Biochemist: We have a 121-residue nanobody, and its target is the FKBP-type PPIase domain of trigger factor from Mesorhizobium japonicum.

The target sequence: GDRVSIDYVGKIDGEAFAGGAGTDQLLVLGSKEFIPGFEDQLIGTKAGDEKQVTVTFPENYQAAHLAGKEATFDVTVKEVSKPGEL

The starting nanobody: QVQLQESGGGLVQAGGSLRLSCAASGRTDIIAVMGWFRQAPGKEREFVAAIKWHDGDTNYADSVKGRFTISRDNAKNTVYLQMNSLKPEDTAVYYCAAKSSTNIIRRFHYWGQGTQVTVSS

Folding the sequences together gives this model.
């Protein structure tokens, strides 16, 4: 998969939550580094795109206050590169 | 690479205590968070506790709060899980885990082999 550089802000019920924001985060789409469903929604995006990503945290998630909750992430795609292209 | 080795599992009576240890080796300079997960027979692996390597902040699953304590010894690259007031429901294979980022939406990606904890009624 493609590598993306993203900024994001996550919200639960319209409220930002601690740990839900990131900047300049590098992510290889398909790596399964982020919570399930997150990376799939970024497939096909281009630099400059803004996209809402909606995921549900697993019930047994490592942060108990997030477990089972639906979050919406406002994602800004800053760069997209293919493996070996920079 | 990071290698993790658990120890301290065993058989214990309900109400008893047990202390697990996990030693990290290899590229330990990249560790940002260490923690414990467990998997009971027929169930999915579930989060137990984590500790941030830099500042010692801890986080616990609701099911173990007040009974389990995670701690670290940075000099030995080791984390511990002190398990008190054990219940039969705590019976599981306990896995040590580590990740190279404090980002809460990134998953753990280094895992130990697991150590069995059995709590008899």
């Amino acid at each position: 998969g493609d590598r993306v550089s993203i900024d994001y802000v996550g919200k639960i019920d319209g409220e930002a939550f601690a740990g839900g924001a990131g900047t300049d985060q590098l992510l290889v789409l398909g790596s399964k580094e982020f919570i399930p469903g997150f990376e799939d929604q970024l497939i096909g995006t281009k630099a400059g795109d803004e996209k809402q990503v909606t995921v549900t945290f697993p019930e047994n998630y490592q942060a108990a206050h997030l477990a089972g909750k639906e979050a919406t992430f406002d994602v800004t795609v800053k760069e997209v590169s293919k493996p070996g292209e920079l | 690479q990071v290698q993790l080795q658990e120890s301290g599992g065993g058989l214990v009576q309900a109400g008893g205590s047990l202390r697990l240890s996990c030693a990290a080796s290899g590229r330990t300079d990249i560790i940002a968070v260490m923690g414990w997960f467990r998997q009971a027979p027929g169930k999915e692996r579930e989060f137990v506790a984590a500790i941030k390597w830099h500042d010692g902040d801890t986080n616990y699953a609701d099911s173990v709060k007040g009974r389990f304590t995670i701690s670290r010894d940075n000099a030995k690259n080791t984390v511990y899980l002190q398990m008190n007031s054990l219940k039969p429901e705590d019976t599981a294979v306990y896995y040590c885990a580590a990740k190279s980022s404090t980002n809460i939406i990134r998953r753990f990606h280094y895992w130990g082999q697991g150590t069995q904890v059995t709590v008899s009624s």

How does it sit on the target?

Structural biologist: It has no reliably predicted placement. All the structures and binding changes we discuss come from computer modelling, not measurement. Numbering runs sequentially along each chain, with no antibody scheme. Each round mutates the parent sequence, meaning the best design up to that point.

Biochemist: What does R107F do, in the nanobody's CDR3 loop?

Structural biologist: Arg107 has no dependable contacts to begin with. The predicted effect is negative. The mutant also lacks a settled position, so contacts cannot explain the difference, and we keep the starting sequence.

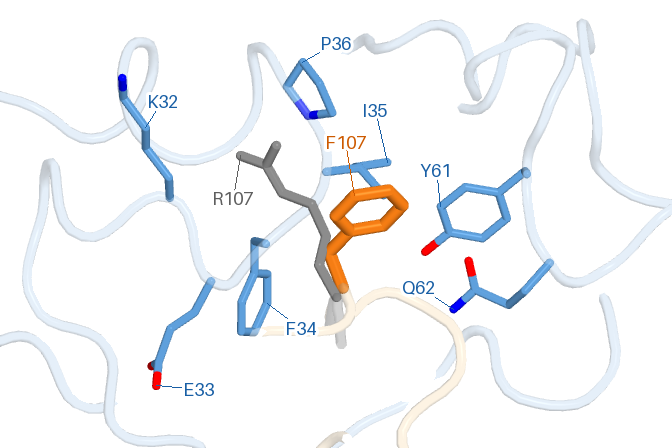
R107F near target Glu33, Ile35 and Tyr61, with the old side chain gray, the new one orange and target residues blue. Only one of the repeated predictions is pictured each time, with dashes for its possible hydrogen bonds; the text counts only contacts that most of the models share.

Biochemist: And R106Y, next door?

Structural biologist: Arg106 likewise has no defined partner. The mutant is predicted to bind much more tightly and becomes the parent sequence. The nanobody now docks convincingly, with Tyr106 lying against target Glu33 and Phe34 and hydrogen bonding to the Leu26 backbone. A broad, rigid ring probably anchors the loop better than a flexible, charged chain.

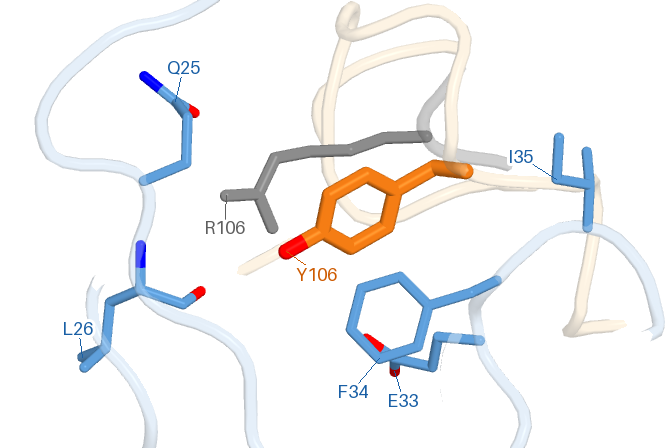
R106Y with target Leu26, Glu33 and Phe34.

Biochemist: What about Y106N, which is smaller but still polar?

Structural biologist: It removes the ring that meets target Leu26, Glu33 and Phe34. This is a far poorer predicted binder, and the docking becomes uncertain again. Hydrogen-bonding ability alone seems insufficient here.

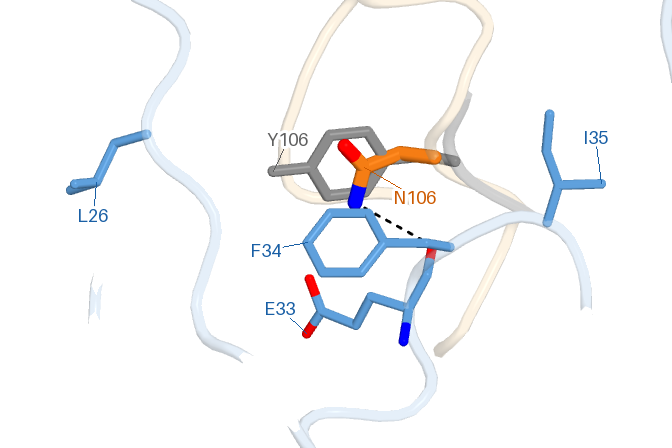
Y106N beside target Leu26, Glu33 and Phe34.

Biochemist: How does I104V fare, elsewhere in CDR3?

Structural biologist: Ile104 touches target Phe17, Gly19, Gly20, Phe57 and Phe73, and its backbone hydrogen bonds to Tyr61. The predicted effect is positive, so valine is carried forward. It keeps that bond and all those neighbors except Gly20, and also rests against Tyr61. Being one carbon smaller may let it settle more comfortably among the aromatic rings.

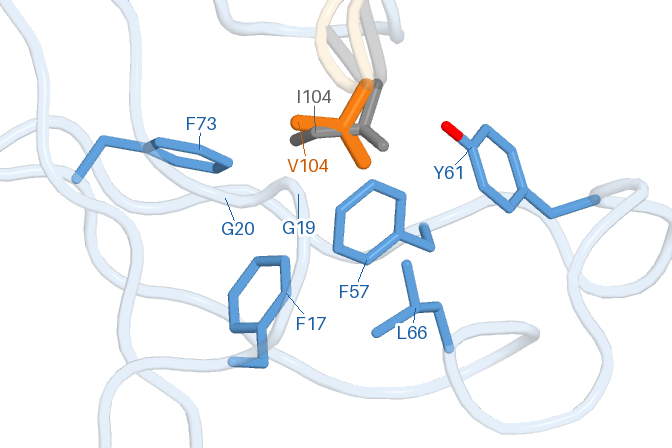
I104V among target Phe17, Gly19, Phe57, Tyr61 and Phe73.

Biochemist: What happens with Y106L?

Structural biologist: In this parent sequence, Tyr106 leans on target Glu33 and Phe34. With leucine, the nanobody is predicted to bind much more weakly and has no trustworthy placement. Leucine is hydrophobic, but it presumably cannot reproduce the flat face of a ring.

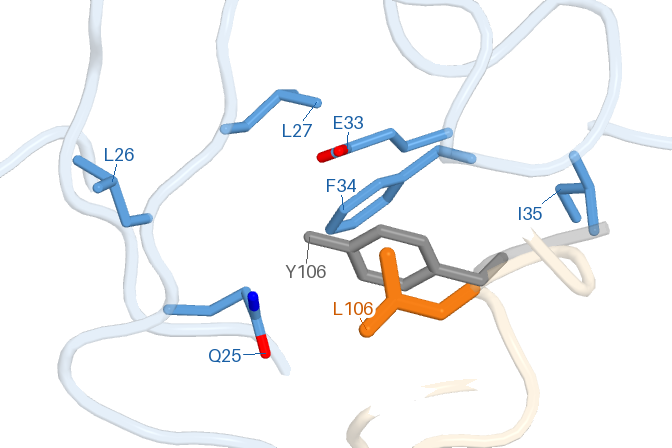
Y106L near target Glu33 and Phe34.

Biochemist: And R107F again, now alongside Val104 and Tyr106?

Structural biologist: Here Arg107 hydrogen bonds to the backbones of target Lys32 and Phe34, touches Phe34 and Ile35, and shares a backbone-to-backbone bond with Glu33. The mutant is a better predicted binder and becomes the parent sequence. Phe107 keeps the Glu33 bond and the Ile35 contact, gives up the rest, and reaches Pro58, Asn60 and Tyr61. Covering that largely nonpolar patch probably outweighs the lost bonds. The contrast with round one suggests that this ring helps only once the loop is seated.

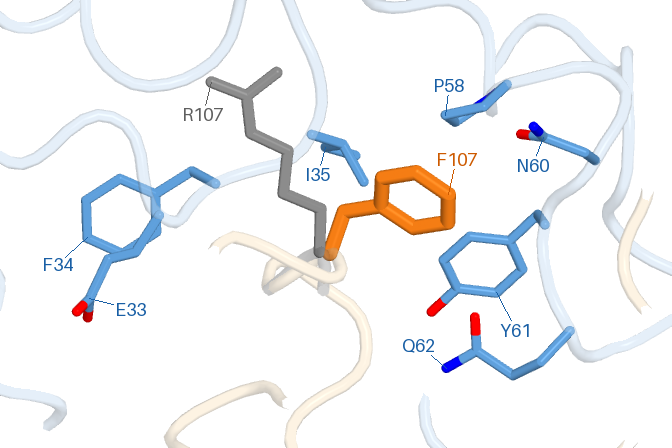
R107F with target Glu33, Ile35, Pro58, Asn60 and Tyr61.

Biochemist: What does S100L do, earlier in the loop?

Structural biologist: Ser100 hydrogen bonds to target Glu33. The predicted effect is negative. Leucine touches Glu33 but cannot make that bond, and the one from the nanobody's Tyr110 to Glu33 disappears too. A greasy side chain likely crowds an acidic group that prefers polar partners.

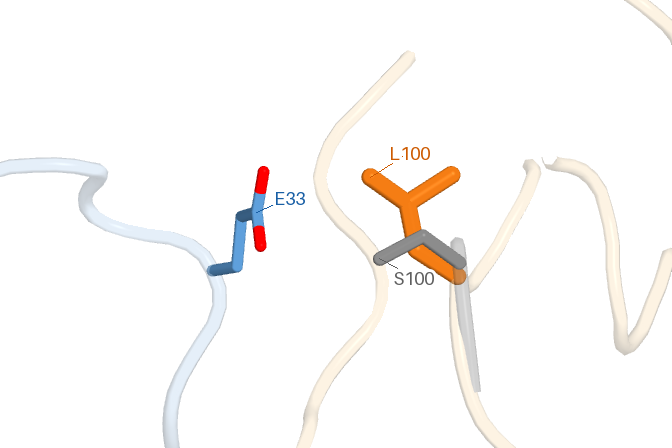
S100L beside target Glu33.

Biochemist: Suppose we stiffen the loop with V104P?

Structural biologist: In the current complex, Val104 contacts target Gly19, Phe57 and Phe73, with its backbone bonded to Tyr61. The proline version is predicted to bind more weakly. The bond and the Gly19 contact survive, but both phenylalanines are lost. Proline's side chain curls back onto its own backbone and apparently cannot reach them.

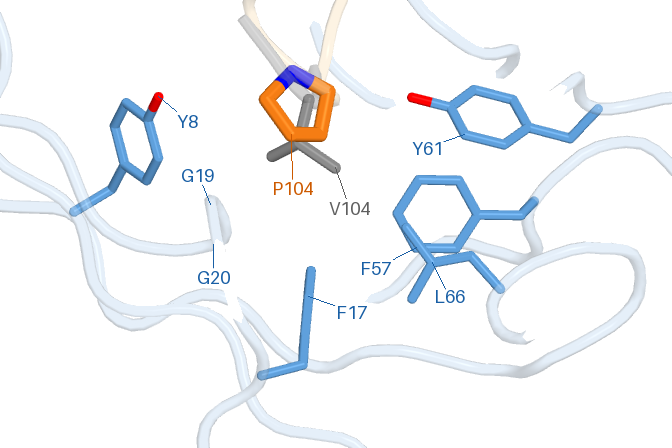
V104P near target Gly19, Phe57 and Tyr61.

Biochemist: What about Y106A?

Structural biologist: That trims the side chain lying on target Glu33 and Phe34 to a methyl group. It gives a much poorer predicted binder with no clear docking. Even with Phe107 present, the interface seems to depend on substantial contact at 106.

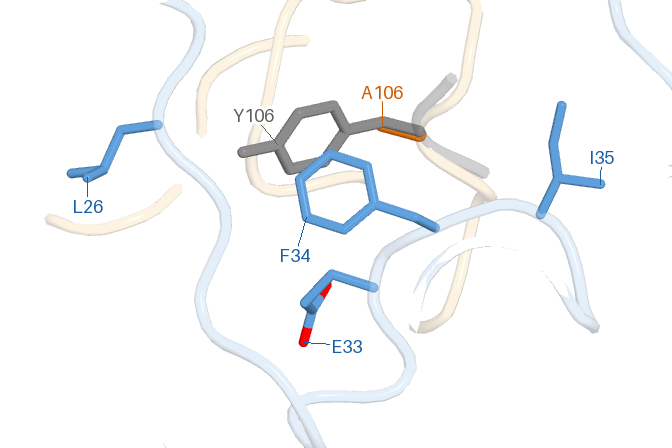
Y106A with target Glu33 and Phe34.

Biochemist: And Y106K, placing a positive charge near the target's Glu33?

Structural biologist: Again we give up tyrosine's contacts with Glu33 and Phe34. The predicted effect is strongly negative, and the placement is unreliable, so there is no evidence for a salt bridge. Like the original arginine, lysine may be too flexible and too costly to remove from water.

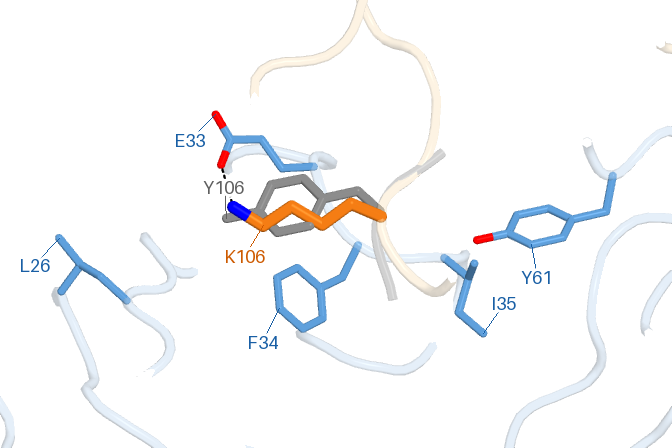
Y106K near target Glu33 and Phe34.

Biochemist: How about Y106G?

Structural biologist: That leaves no side chain facing target Glu33 and Phe34. The nanobody is predicted to bind far more weakly and loses its defined position. Glycine probably adds unhelpful loop flexibility as well as removing the contact.

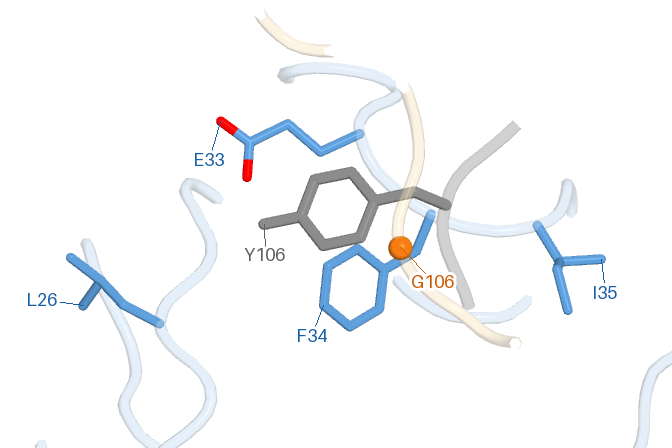
Y106G beside target Glu33 and Phe34.

Biochemist: Further along CDR3, what does H109R do?

Structural biologist: His109 lies against target Lys32 and Glu33 and hydrogen bonds to the Lys32 backbone. The predicted effect is about neutral, and the parent sequence stays. Arginine keeps both neighbors and bonds to the Ser31 backbone instead, which looks like an even trade.

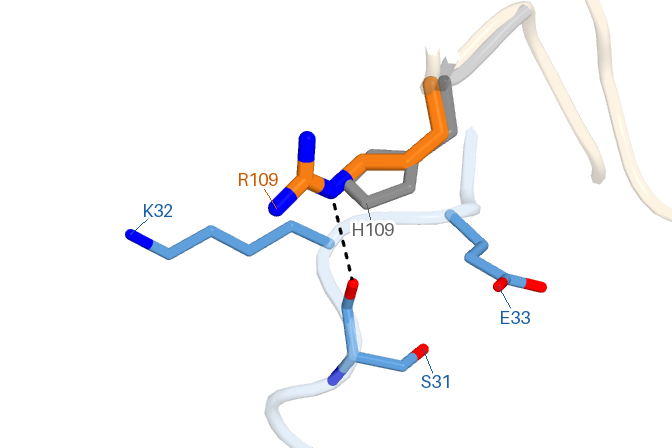
H109R with target Ser31, Lys32 and Glu33.

Biochemist: And Y110R?

Structural biologist: Tyr110 hydrogen bonds to target Glu33. Predicted binding is essentially unchanged, so we retain tyrosine. Yet Arg110 makes no consistent contact, and the nanobody's His109 loses both its bond and its contact with Lys32. The contacts don't explain why this is tolerated.

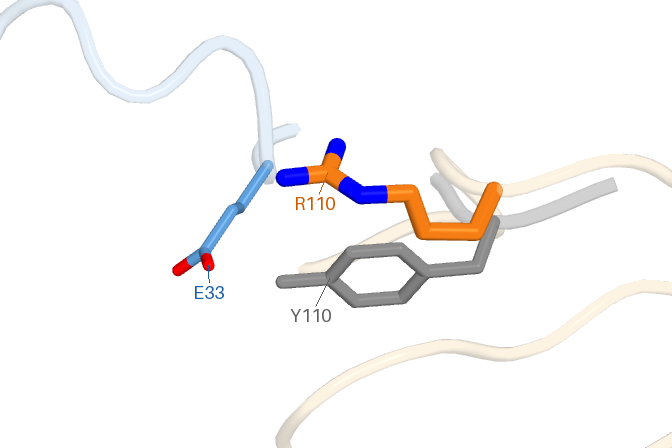
Y110R near target Glu33.

Biochemist: What if we repeat Y106N, with Val104 and Phe107 in place?

Structural biologist: Tyr106 still rests on target Glu33 and Phe34. The mutant is a poorer predicted binder, though the drop is smaller than before. This time it stays docked: Asn106 bonds to the Glu33 backbone and touches Phe34, while Val104 picks up target Gly20. The improved neighbors may help support the loop, but asparagine still seems an incomplete substitute for the ring.

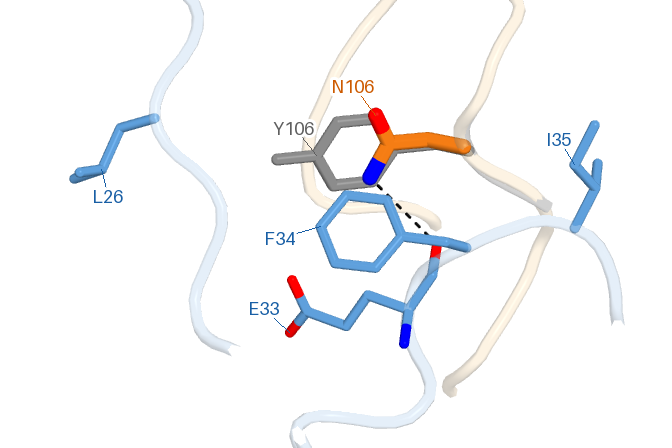
Y106N with target Glu33 and Phe34.

Biochemist: What comes of Y110F?

Structural biologist: It removes the hydroxyl from the tyrosine that bonds to target Glu33. The predicted effect is negative, and Phe110 only grazes Glu33. Since arginine loses that bond without a net cost, the bond alone is an incomplete explanation. This spot near an acidic group may simply prefer a polar side chain.

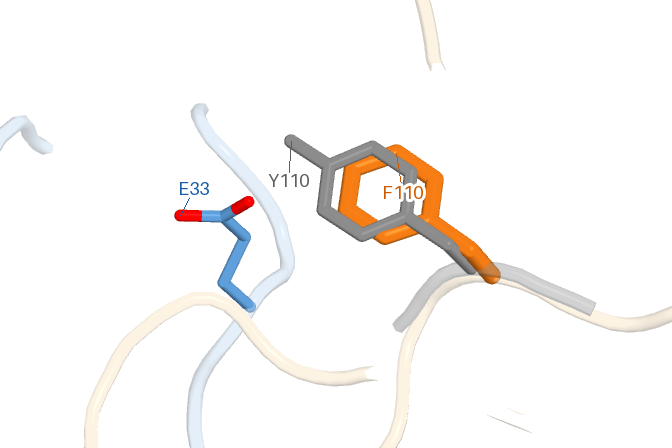
Y110F beside target Glu33.

Biochemist: And F108H, one ring for another?

Structural biologist: Phe108 sits against target Gln62. With histidine, the nanobody is predicted to bind much more weakly. His108 hardly reaches Gln62, although Val104 gains a contact with target Gly20. That is a large penalty for so little visible change. Phenylalanine's larger, nonpolar ring might also support the loop's shape, but that is a guess.

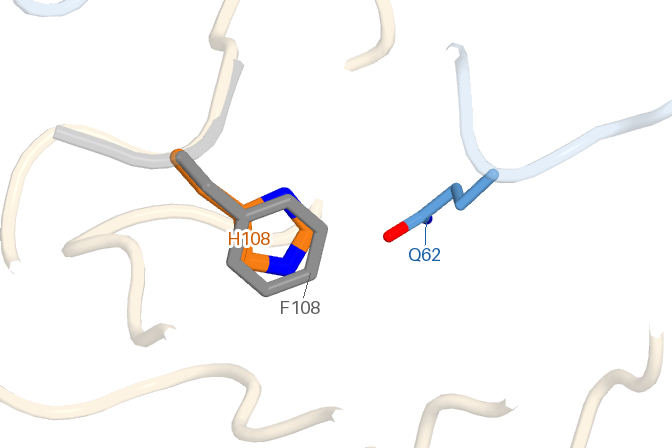
F108H near target Gln62.

Biochemist: What does V104F do among the target's aromatics?

Structural biologist: Val104 has Gly19, Phe57 and Phe73 as neighbors, plus its backbone bond to Tyr61. The mutant is a poorer predicted binder. Phe104 keeps the bond and touches target Phe17, Gly19, Tyr61 and Leu66, but leaves Phe57 and Phe73. The ring is probably too large for valine's niche and has to lie elsewhere.

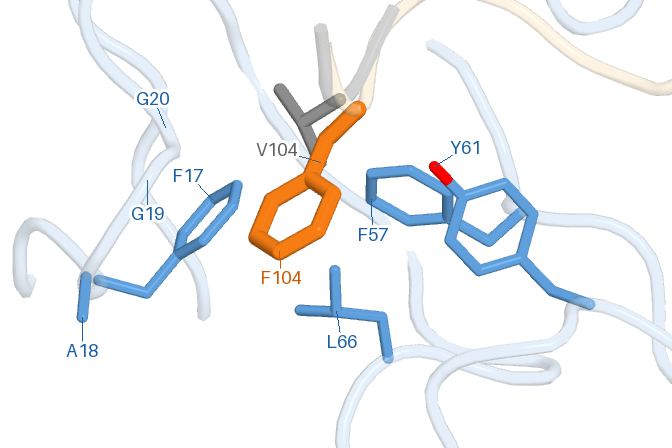
V104F among target Phe17, Gly19, Phe57, Tyr61 and Leu66.

Biochemist: What about I105R?

Structural biologist: Ile105 nestles among target Tyr8, Leu27, Phe34, Phe38 and Phe73, and forms a backbone-to-backbone hydrogen bond with Ile35. The predicted effect is strongly negative, and no dependable complex remains. Burying a long, charged side chain in that hydrophobic pocket is likely very costly.

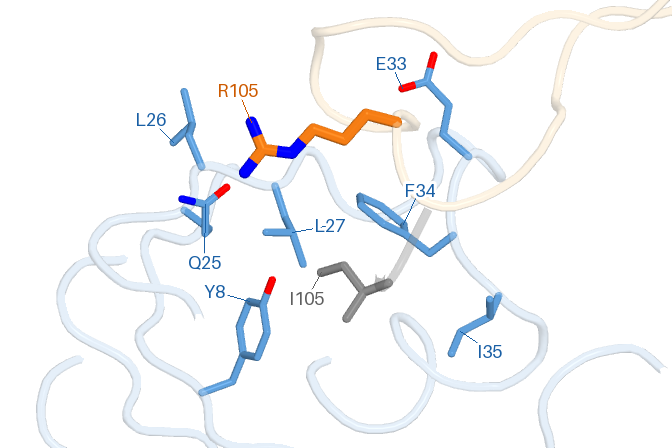
I105R laid onto the earlier design's pose, with target Tyr8, Leu27, Phe34 and Ile35.

Biochemist: And the same side chain one position back, V104R?

Structural biologist: It replaces the valine touching target Gly19, Phe57 and Phe73, whose backbone bonds to Tyr61. This mutant is predicted to bind more weakly. Arg104 keeps that bond, adds one to the target's Ala18 backbone, and contacts Phe17, Gly19, Phe57, Tyr61 and Leu66. Like proline and phenylalanine, though, it misses Phe73. A snug nonpolar fit appears to matter more than extra reach.

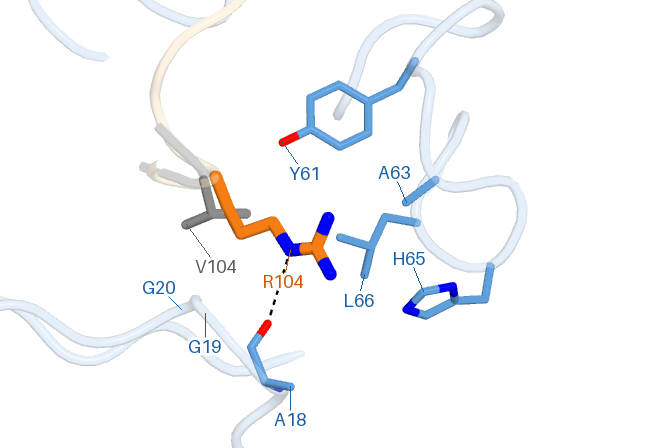
V104R with target Ala18, Gly19, Tyr61 and Leu66.

Biochemist: Which design comes out best overall?

Structural biologist: The one from round six, carrying R106Y, I104V and R107F. It is a far better predicted binder than the start, and its interface is modelled with confidence.

Its sequence: QVQLQESGGGLVQAGGSLRLSCAASGRTDIIAVMGWFRQAPGKEREFVAAIKWHDGDTNYADSVKGRFTISRDNAKNTVYLQMNSLKPEDTAVYYCAAKSSTNVIYFFHYWGQGTQVTVSS

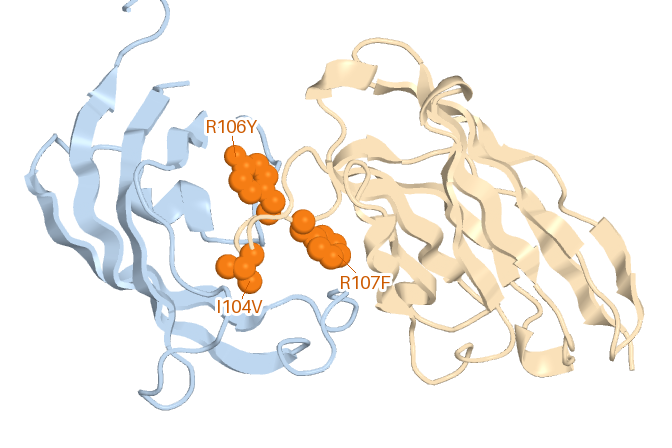
The whole final complex, with the target pale blue, the nanobody pale orange and side chains that differ from the start as orange spheres.

Biochemist: So what does this target want from a binder?

Structural biologist: The predictions favor a CDR3 with a hydrophobic and aromatic core from 104 to 108. Position 104 suits a small, branched side chain that reaches target Phe57 and Phe73. Ile105 fills the pocket lined by Tyr8, Leu27, Phe34, Phe38 and Phe73. Tyrosine at 106, against Glu33 and Phe34, beats every alternative tried. With the loop seated, phenylalanine is favored at 107, beside Ile35, Pro58 and Tyr61, and at 108, beside Gln62.

Polar residues flank that core. The nanobody's Ser100 and Tyr110 bond to target Glu33, and His109 to the Lys32 backbone, although 109 and 110 each tolerate arginine. Asn103 bonds to target Tyr8 and Gln25. Framework residues Phe37, Arg45 and Phe47, with Asn59 in CDR2, meet the target around Asn60 and Gln62, but neither they nor Asn103 are varied here.

The predictions argue against arginine at 104 or 105, proline or a bulky ring at 104, small, aliphatic or positively charged replacements for Tyr106, histidine at 108, and purely nonpolar side chains at 100 or 110.